# Designing an antibody against an insect single-stranded DNA-binding protein

A helix tyrosine, able both to pack and to hydrogen-bond, stands out in this site on single-stranded DNA-binding protein from Pterygota. The binder is an antibody Fv.

Target sequence: MEKTLNEVTLLGRVGGEPQKRGTEEHPVVIFSLATHTNYKYDTGEFVQRTDWHRICVFKPTLRDTVYTYLKKGQRVYVSGRLTYGEIKDEAGNPRTTTAIVADDVIFFQSDSS

Starting design: VH: EVQLQQSGAELVRPGASVKLSCTGSGFRMKLKQTHWVKQRPEQGLEWIGRIFPRVNIIKYDPKFQGKATMTADTSSNTAYLQLSSLTSEDTAVYYCARSKDMVLAYWGQGTTLTVSS VL: DIVMTQSQKFMSTSVGDRVSVTCKASQNIKKYLAWYQQKPGQSPKALIYSASKRASGVPDRFTGSGSGTDFTLTISNVQSEDLAEYFCQQLYSDTHTFGAGTKLELK

Computed backbone of the complex, before any changes:
């Protein structure tokens, strides 16, 4: 097999409590992660943009650790791979979804409450 | 195989500075947290701090603020602990460790530092 | 700053006995607790993570229990090689403090 590369790294803040999803045979823990990008337009205007990333954790020990210990607002570093799926909207039209499947999640505690 | 190899024993005078090293093999130190731990004779383990080189996140225990400086050289896969203004209270064994699964899973062999006049 | 208290500095036991090493946190740390073994002249070795999960290669006679503030490392069927010092460590806050240690001595 020819080798390929699919790597994503993110450092950001957790948006909400982690959620258990999936089946008993294929359990997954999901959380959202915010990252920020600052733009300066030619006009001198400064704008901050926030991107929300869906993080999926399948690895058993990491999944358990994330579900047990991850807190809303916590700063984390995620390494993993980008994946794509398809869902249907309310009109039945196919819609591409994205997620990052985590290989590692590193927790950085903040003293902010 | 994950290993952490620390620099050799040091004998230094009070007031000097020293820089201890910890070289990783079997993993990329840039992508992992390295912790430093102090152990004085007849005292327990004291957590000094941690460094995550990929995004340069560093945290010190307040007791070591101003005493310890952690750095890393990712090209040589080596973490460093610099200790300044040495006193006899700095005489100890210093360990580096790598965390996994919310535990310090891999430890170096330790570096003995003796501060003596 | 979270203080981890191991109330007994020394404990004596015999081969085959059951011994429990205790660790108390100054505040609720949930299950963010690890246990380490340090034999004379050696580096610490991870035994337990997440309060109750055994690290790789750790015999099942070592069990961890507790959550919140009160934690216990239990060694059943103590062996002569279990002569060591045992440390707890909290990983709940940004400063990962250790307990002062408990030295297990065999008669």
């Amino acid at each position: 097999m020819e080798k390929t590369l699919n790597e994503v790294t993110l450092l950001g803040r957790v948006g909400g409590e982690p959620q258990k999803r999936g089946t008993e045979e294929h359990p997954v823990v999901i959380f959202s992660l915010a990252t920020h990008t600052n733009y300066k337009y030619d006009t001198g205007e400064f704008v901050q943009r926030t991107d929300w990333h869906r993080i999926c954790v399948f690895k058993p020990t990491l999944r358990d650790t994330v579900y047990t210990y991850l807190k809303k607002g916590q700063r984390v570093y995620v390494s993993g791979r980008l994946t794509y799926g398809e869902i249907k909207d309310e009109a039945g039209n196919p819609r591409t979804t994205t997620a990052i499947v985590a290989d590692d999640v590193i927790f950085f505690q903040s003293d902010s409450s | 195989e994950v290993q952490l190899q620390q620099s050799g024993a040091e004998l230094v005078r009070p007031g000097a500075s020293v820089k201890l090293s910890c070289t990783g093999s079997g993993f990329r130190m840039k992508l992992k947290q390295t912790h430093w731990v102090k152990q004085r004779p007849e005292q327990g383990l004291e957590w000094i701090g941690r460094i995550f080189p990929r995004v340069n996140i560093i945290k010190y225990d307040p007791k070591f603020q101003g005493k310890a400086t952690m750095t890393a050289d990712t090209s040589s896969n080596t973490a460093y602990l610099q200790l300044s203004s040495l006193t006899s209270e700095d005489t100890a064994v210093y360990y580096c460790a790598r965390s996994k699964d919310m535990v310090l899973a891999y430890w170096g062999q330790g570096t003995t530092l003796t501060v003596s006049s | 700053d979270i203080v981890m208290t191991q109330s007994q500095k020394f404990m004596s036991t015999s081969v085959g006995d059951r011994v429990s090493v205790t660790c108390k946190a100054s505040q609720n740390i949930k299950k963010y607790l690890a246990w380490y073994q340090q034999k004379p002249g050696q580096s610490p070795k991870a035994l337990i993570y997440s309060a109750s999960k055994r690290a790789s290669g750790v015999p099942d006679r070592f069990t961890g229990s507790g959550s919140g503030t009160d934690f216990t490392l239990t060694i059943s069927n103590v062996q002569s090689e279990d002569l060591a010092e045992y440390f707890c460590q909290q990983l709940y806050s940004d400063t990962h403090t250790f307990g002062a240690g408990t030295k297990l001595e065999l008669k």

Numbering runs sequentially along each chain. Binder residues are marked heavy or light, and all others belong to the target. Initially, the light chain meets that tyrosine, Y69, and loop residue Q109, while the heavy chain covers strand residues L11, Y77, I106 and F108.

Structures and outcomes alike are computed, with a model's score for the interface standing in for experiment.

## Heavy L31E and light Y92F

Problem: Heavy L31 grazes Y77 and I106, and the backbone of light Y92 hydrogen-bonds to Q109. How do glutamate and phenylalanine fare?

Solution: The mutant is inferior to the start by the score. Light F92 keeps the backbone bond, heavy E31 bonds to Y77, and heavy R54 gains bonds to T9 and Y77. These contacts do not explain the decline.

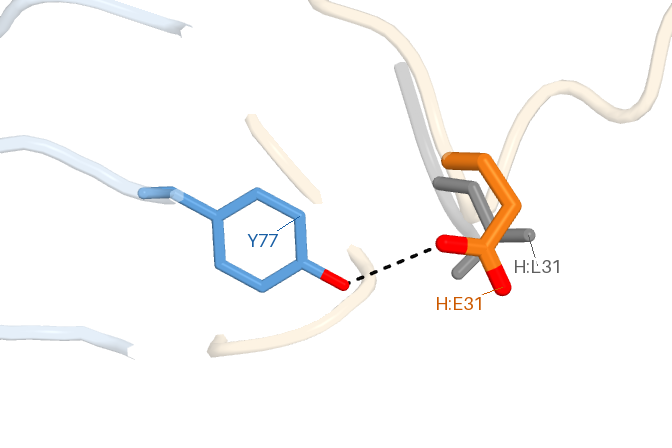
Heavy L31E beside Y77, with the old side chain gray, the new one orange and the target blue. Only one of the repeated predictions is pictured each time, with dashes for its possible hydrogen bonds; a bond that most other predictions lack is treated as absent in the text.

## Heavy Q33Y and light Y49N

Problem: Heavy Q33 rests against I106, and framework residue light Y49 skims T61. What happens with tyrosine and asparagine?

Solution: By the score, this pair is inferior to the start. The model cannot place the mutant reliably, so contacts offer no explanation.

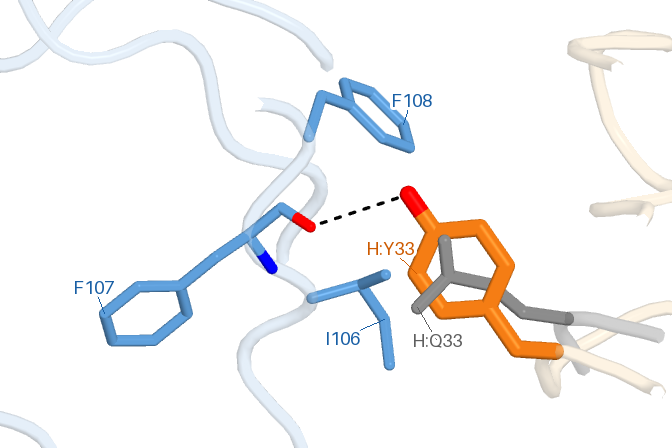
Heavy Q33Y with target I106, F107 and F108.

## Heavy F52Y and light D94E

Problem: Heavy F52 lies against Y77, I106 and F108, while light D94 touches Q109 and bonds to its backbone. Does slightly enlarging both matter?

Solution: The result is far inferior by the score, and the start stays. Crowding is conceivable, but the predicted arrangement is too uncertain to tell.

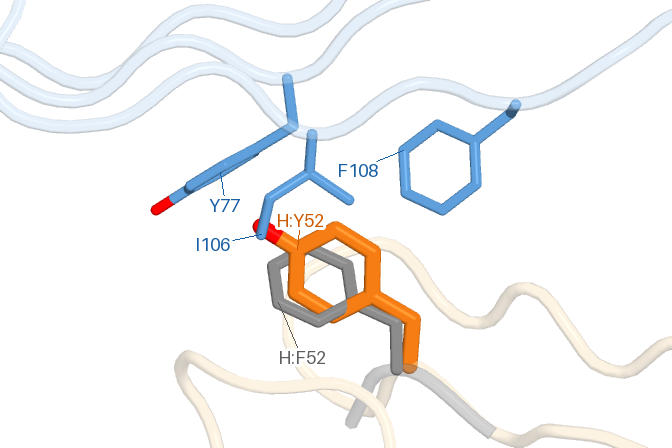
Heavy F52Y laid onto the earlier design's pose, with target Y77, I106 and F108.

## Light S50V

Problem: Light S50, in CDR-L2, touches Y69 and hydrogen-bonds to it. What does valine do?

Solution: The score hardly moves, so serine stays. Valine packs against T68 and Y69, and the heavy chain gains helix contacts, while heavy I57 leaves L11. New contacts may offset the lost hydrogen bond.

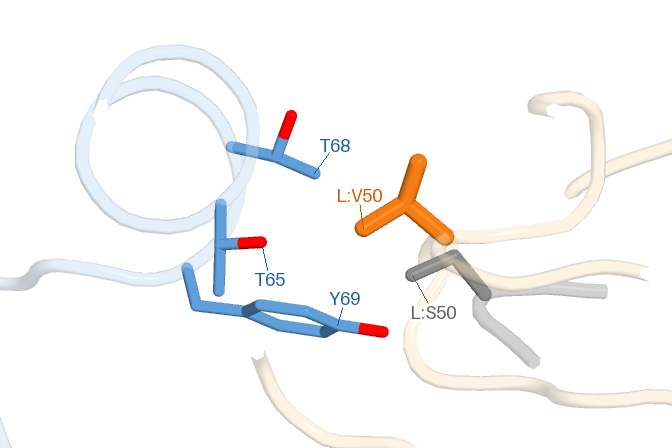
Light S50V with target T65, T68 and Y69.

## Light D94S

Problem: Light D94, in CDR-L3, leans on Q109 and bonds to its backbone. How does serine compare?

Solution: Serine is superior by the score and is carried forward. It hydrogen-bonds to D111 through both backbone and side chain. Heavy Q33 also gains a bond to the F107 backbone, and heavy M102 reaches Q109. A small, neutral hydrogen-bond donor probably suits the acidic D111 better than another carboxylate does.

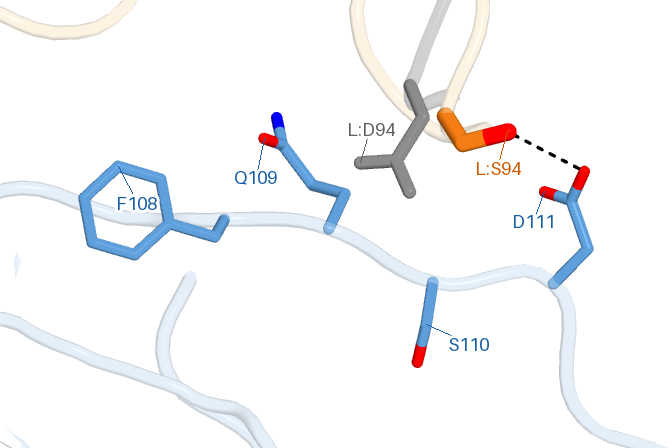
Light D94S with target F108, Q109, S110 and D111.

## Heavy F52I

Problem: The ring of heavy F52, in CDR-H2, spans Y77, I106 and F108. Can isoleucine take its place?

Solution: This mutant is inferior by the score to the best design so far. Isoleucine meets the same three residues, but despite some gains elsewhere, bonds to the F107 backbone and Y69 disappear. A flat, nonpolar ring may fit this patch better than a branched chain.

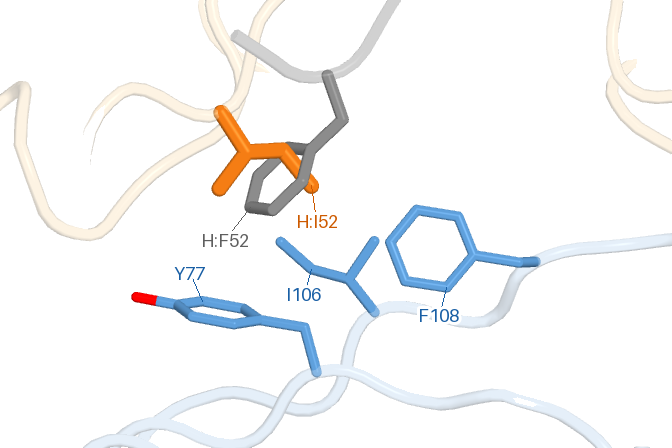
Heavy F52I with target Y77, I106 and F108.

## Light S94W

Problem: Light S94 hydrogen-bonds to D111. What follows when it becomes tryptophan?

Solution: Tryptophan proves inferior by the score. It only brushes S110, and the D111 bonds vanish along with the heavy-chain contacts that arrived with serine. The ring is probably too bulky to settle against this loop.

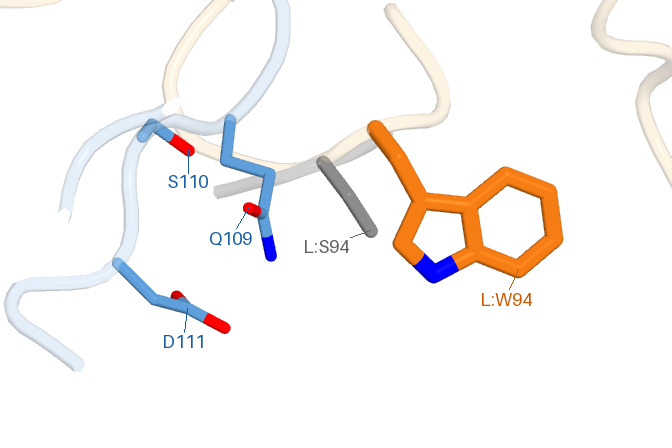
Light S94W with target Q109, S110 and D111.

## Heavy D101L and light Y92A

Problem: Heavy D101, in CDR-H3, bonds to T65, while light Y92 now just grazes K71 and Q109. What do leucine and alanine bring?

Solution: The mutant is about level by the score and is not kept. Leucine packs against T61, alanine skims Q109, and heavy M102 loses Q109. Neither original side chain seems essential, though opposing effects could cancel.

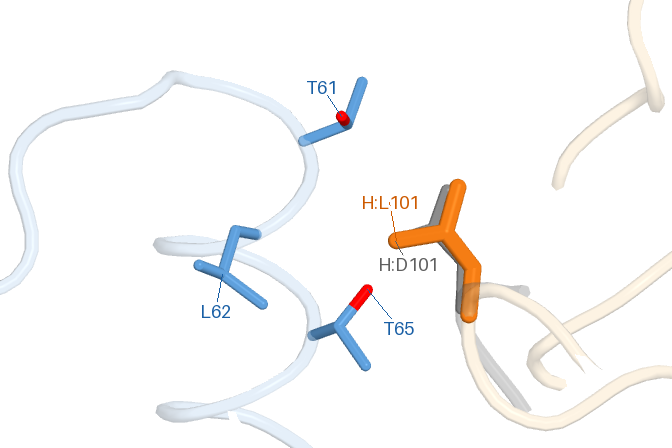
Heavy D101L with target T61, L62 and T65.

## Heavy R54L and heavy V55I

Problem: In CDR-H2, heavy R54 lies against Y77 and heavy V55 against L11. How does a more hydrophobic pair perform?

Solution: It is far inferior by the score. No dependable pose emerges, leaving the cause and each change's share unknown.

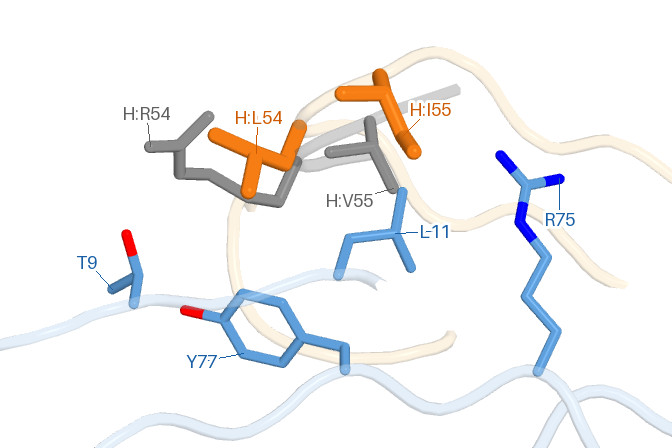
Heavy R54L and V55I with target T9, L11, R75 and Y77.

## Light S50D and light S94Y

Problem: Light S50 packs against and bonds to Y69, and light S94 bonds to D111. What comes of replacing both serines?

Solution: By the score, the mutant is far inferior. Aspartate retains only a side-chain bond to Y69, while tyrosine gives up D111 and merely brushes Q109 and S110. Bulk at light 94 probably contributes, as with tryptophan, but the aspartate's share is unknown.

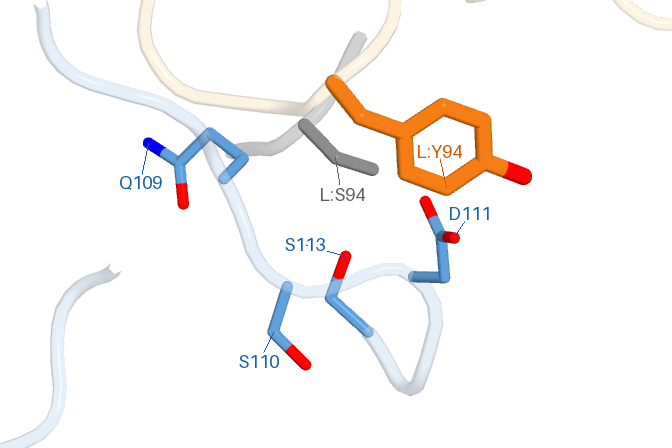
Light S94Y with target Q109, S110, D111 and S113.

## Heavy Q33L and heavy D101S

Problem: Heavy Q33, in CDR-H1, touches I106 and F108 and bonds to the F107 backbone. Heavy D101 bonds to T65. How do leucine and serine compare?

Solution: Together they are superior by the score, and both join the best design so far. Leucine rests on I106 without the backbone bond, serine keeps the T65 bond, and heavy R50 gains one to Q109. Leucine may suit the hydrophobic strand, and serine may be cheaper to bury than aspartate, but neither change is tested alone.

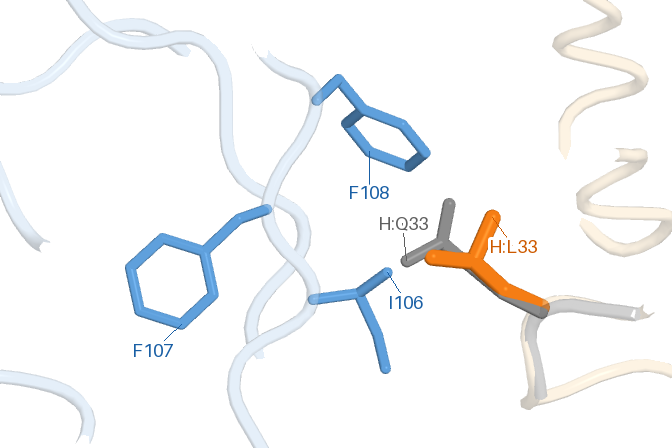
Heavy Q33L with target I106, F107 and F108.

## Heavy R50Y and heavy M102K

Problem: Heavy R50 bonds to Q109, and heavy M102 sits against Y69 and Q109. What if the first loses a positive charge and the second gains one?

Solution: A far inferior design results, by the score. Tyrosine meets F108 and lysine meets Y69 and F107, but both lose Q109, and light L91 loses its bond there too. Releasing Q109, or placing a charge among aromatic rings, could be responsible.

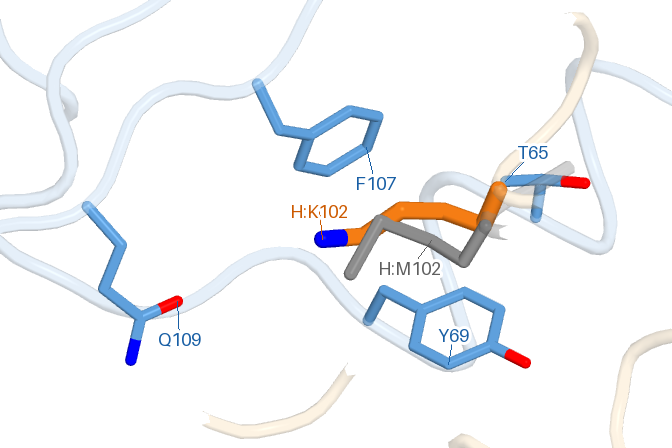
Heavy M102K with target T65, Y69, F107 and Q109.

## Heavy S101L and light Y49L

Problem: Heavy S101 bonds to T65, and light Y49 lightly touches Y69. What does leucine at both positions do?

Solution: The score is essentially unchanged, and neither change is kept. Heavy L101 packs against T61 and T65, while light L49 still only skims Y69. Packing can apparently stand in for the hydrogen bond at heavy 101.

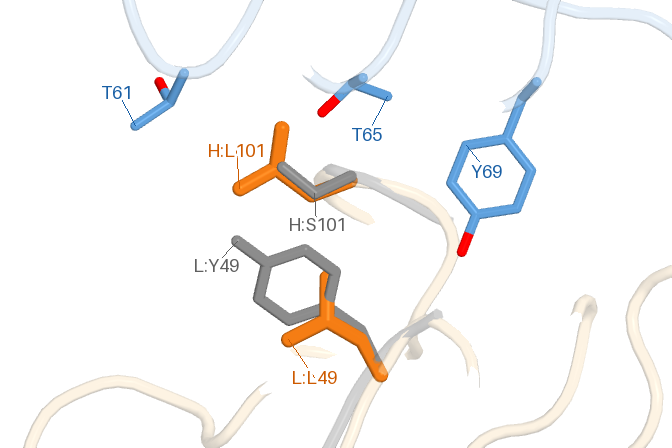
Heavy S101L and light Y49L with target T61, T65 and Y69.

## Light Y92K

Problem: Light Y92 makes glancing contact with K71 and Q109. Does lysine make a difference?

Solution: The two designs roughly tie by the score, so tyrosine remains. Lysine only grazes Q109, suggesting that this side chain contributes little.

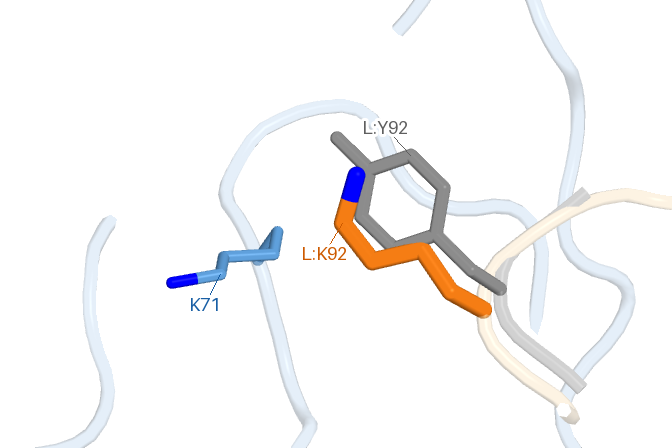
Light Y92K with target K71.

## Heavy L33F and light L91R

Problem: Heavy L33 rests on I106, and the backbone of light L91 bonds to Q109. How do phenylalanine and arginine fare?

Solution: They are far inferior by the score. Phenylalanine reaches I106 and F108, and arginine keeps the backbone bond, but heavy M102 leaves Q109 and light S94 loses its backbone bond to D111. Either larger residue might disturb the fit against the target loop.

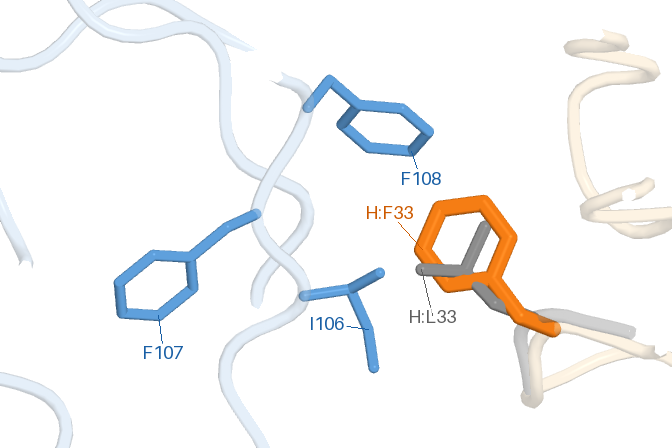
Heavy L33F with target I106, F107 and F108.

## Light L91N and light S93N

Problem: In CDR-L3, light L91 bonds to Q109 through its backbone, and light S93 skims Q109 and D111. What happens with two asparagines?

Solution: The mutant is superior by the score and becomes the best design so far. Light N91 keeps the backbone bond, and light N93 only brushes the loop. Elsewhere, heavy M102 gains packing with F107, light Y32 with K71 and light Y49 with Y69, while heavy R50 and light S50 lose side-chain bonds. The benefit may be indirect, since the asparagines' own contacts do not explain it.

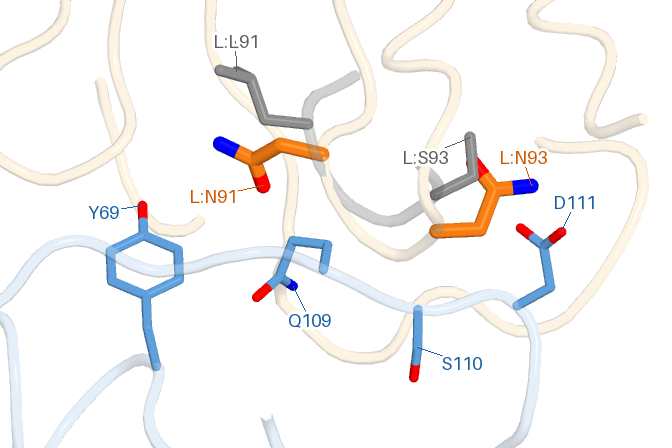
Light L91N and S93N with target Y69, Q109, S110 and D111.

## Light K53L and light S94M

Problem: Light K53, in CDR-L2, forms a salt bridge with D64 and bonds to T68. Light S94 bonds to D111. How do hydrophobic replacements compare?

Solution: By the score they are inferior, and both are dropped. Leucine finds no lasting contact, methionine just grazes Q74 and F107, and bonds to Y69 and Q109 disappear elsewhere. Lost polar pairings are the likely cost, though the two changes cannot be separated.

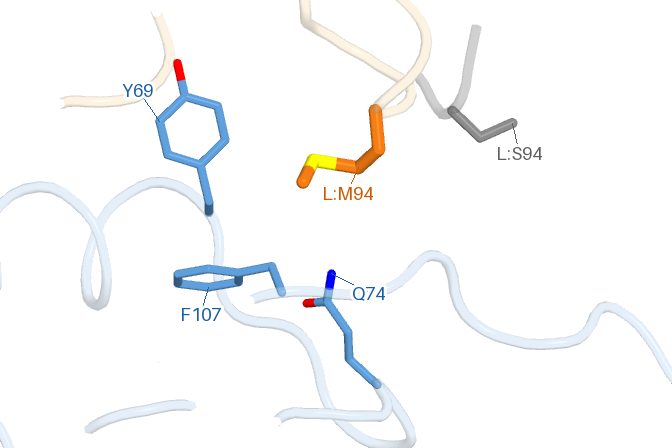
Light S94M, with the old binder laid onto the new pose, beside target Y69, Q74 and F107.

## The final design

The overall best carries heavy Q33L and D101S with light L91N, S93N and D94S. It is far superior to the start by the score, and its interface is confidently predicted.

Final sequence: VH: EVQLQQSGAELVRPGASVKLSCTGSGFRMKLKLTHWVKQRPEQGLEWIGRIFPRVNIIKYDPKFQGKATMTADTSSNTAYLQLSSLTSEDTAVYYCARSKSMVLAYWGQGTTLTVSS VL: DIVMTQSQKFMSTSVGDRVSVTCKASQNIKKYLAWYQQKPGQSPKALIYSASKRASGVPDRFTGSGSGTDFTLTISNVQSEDLAEYFCQQNYNSTHTFGAGTKLELK

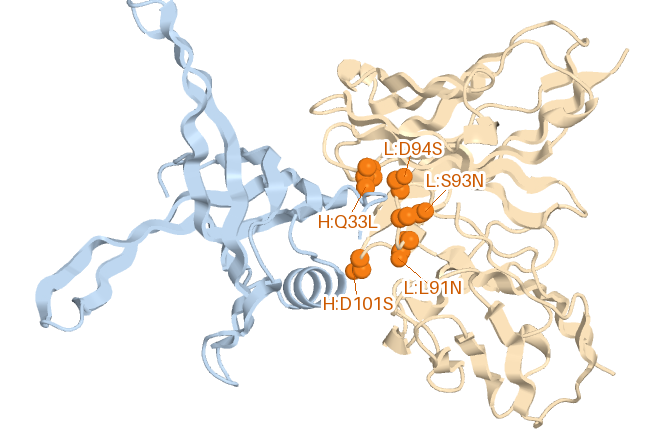
The whole final complex, with the target pale blue, the binder pale orange and side chains that differ from the start as orange spheres.

## What this target wants

On the strands, the predictions favor nonpolar cover: phenylalanine at heavy 52 over Y77, I106 and F108, leucine at heavy 33 beside it, and heavy V55 and I57 on L11. Heavy R54 lies against Y77, and heavy K32 pairs with D104.

Around the helix, they favor surrounding Y69 with light Y32, light Y49, light S50 and the uncharged heavy M102, while light K53 supplies a positive partner for D64. Heavy 101 accepts serine or leucine near T65.

At the loop, the clearest preference is a small polar residue at light 94, where serine bonds to D111. Light 91 and 92 hold Q109 through their backbones. Asparagines at light 91 and 93 are favored as a pair, and light 92 tolerates varied side chains.

The predictions argue against bulk or negative charge at light 94 and against isoleucine at heavy 52. With less certainty, because the evidence comes from paired changes, they also disfavor aromatic rings at heavy 33, positive charge at heavy 102 or light 91, and leucine in place of heavy R54 or light K53.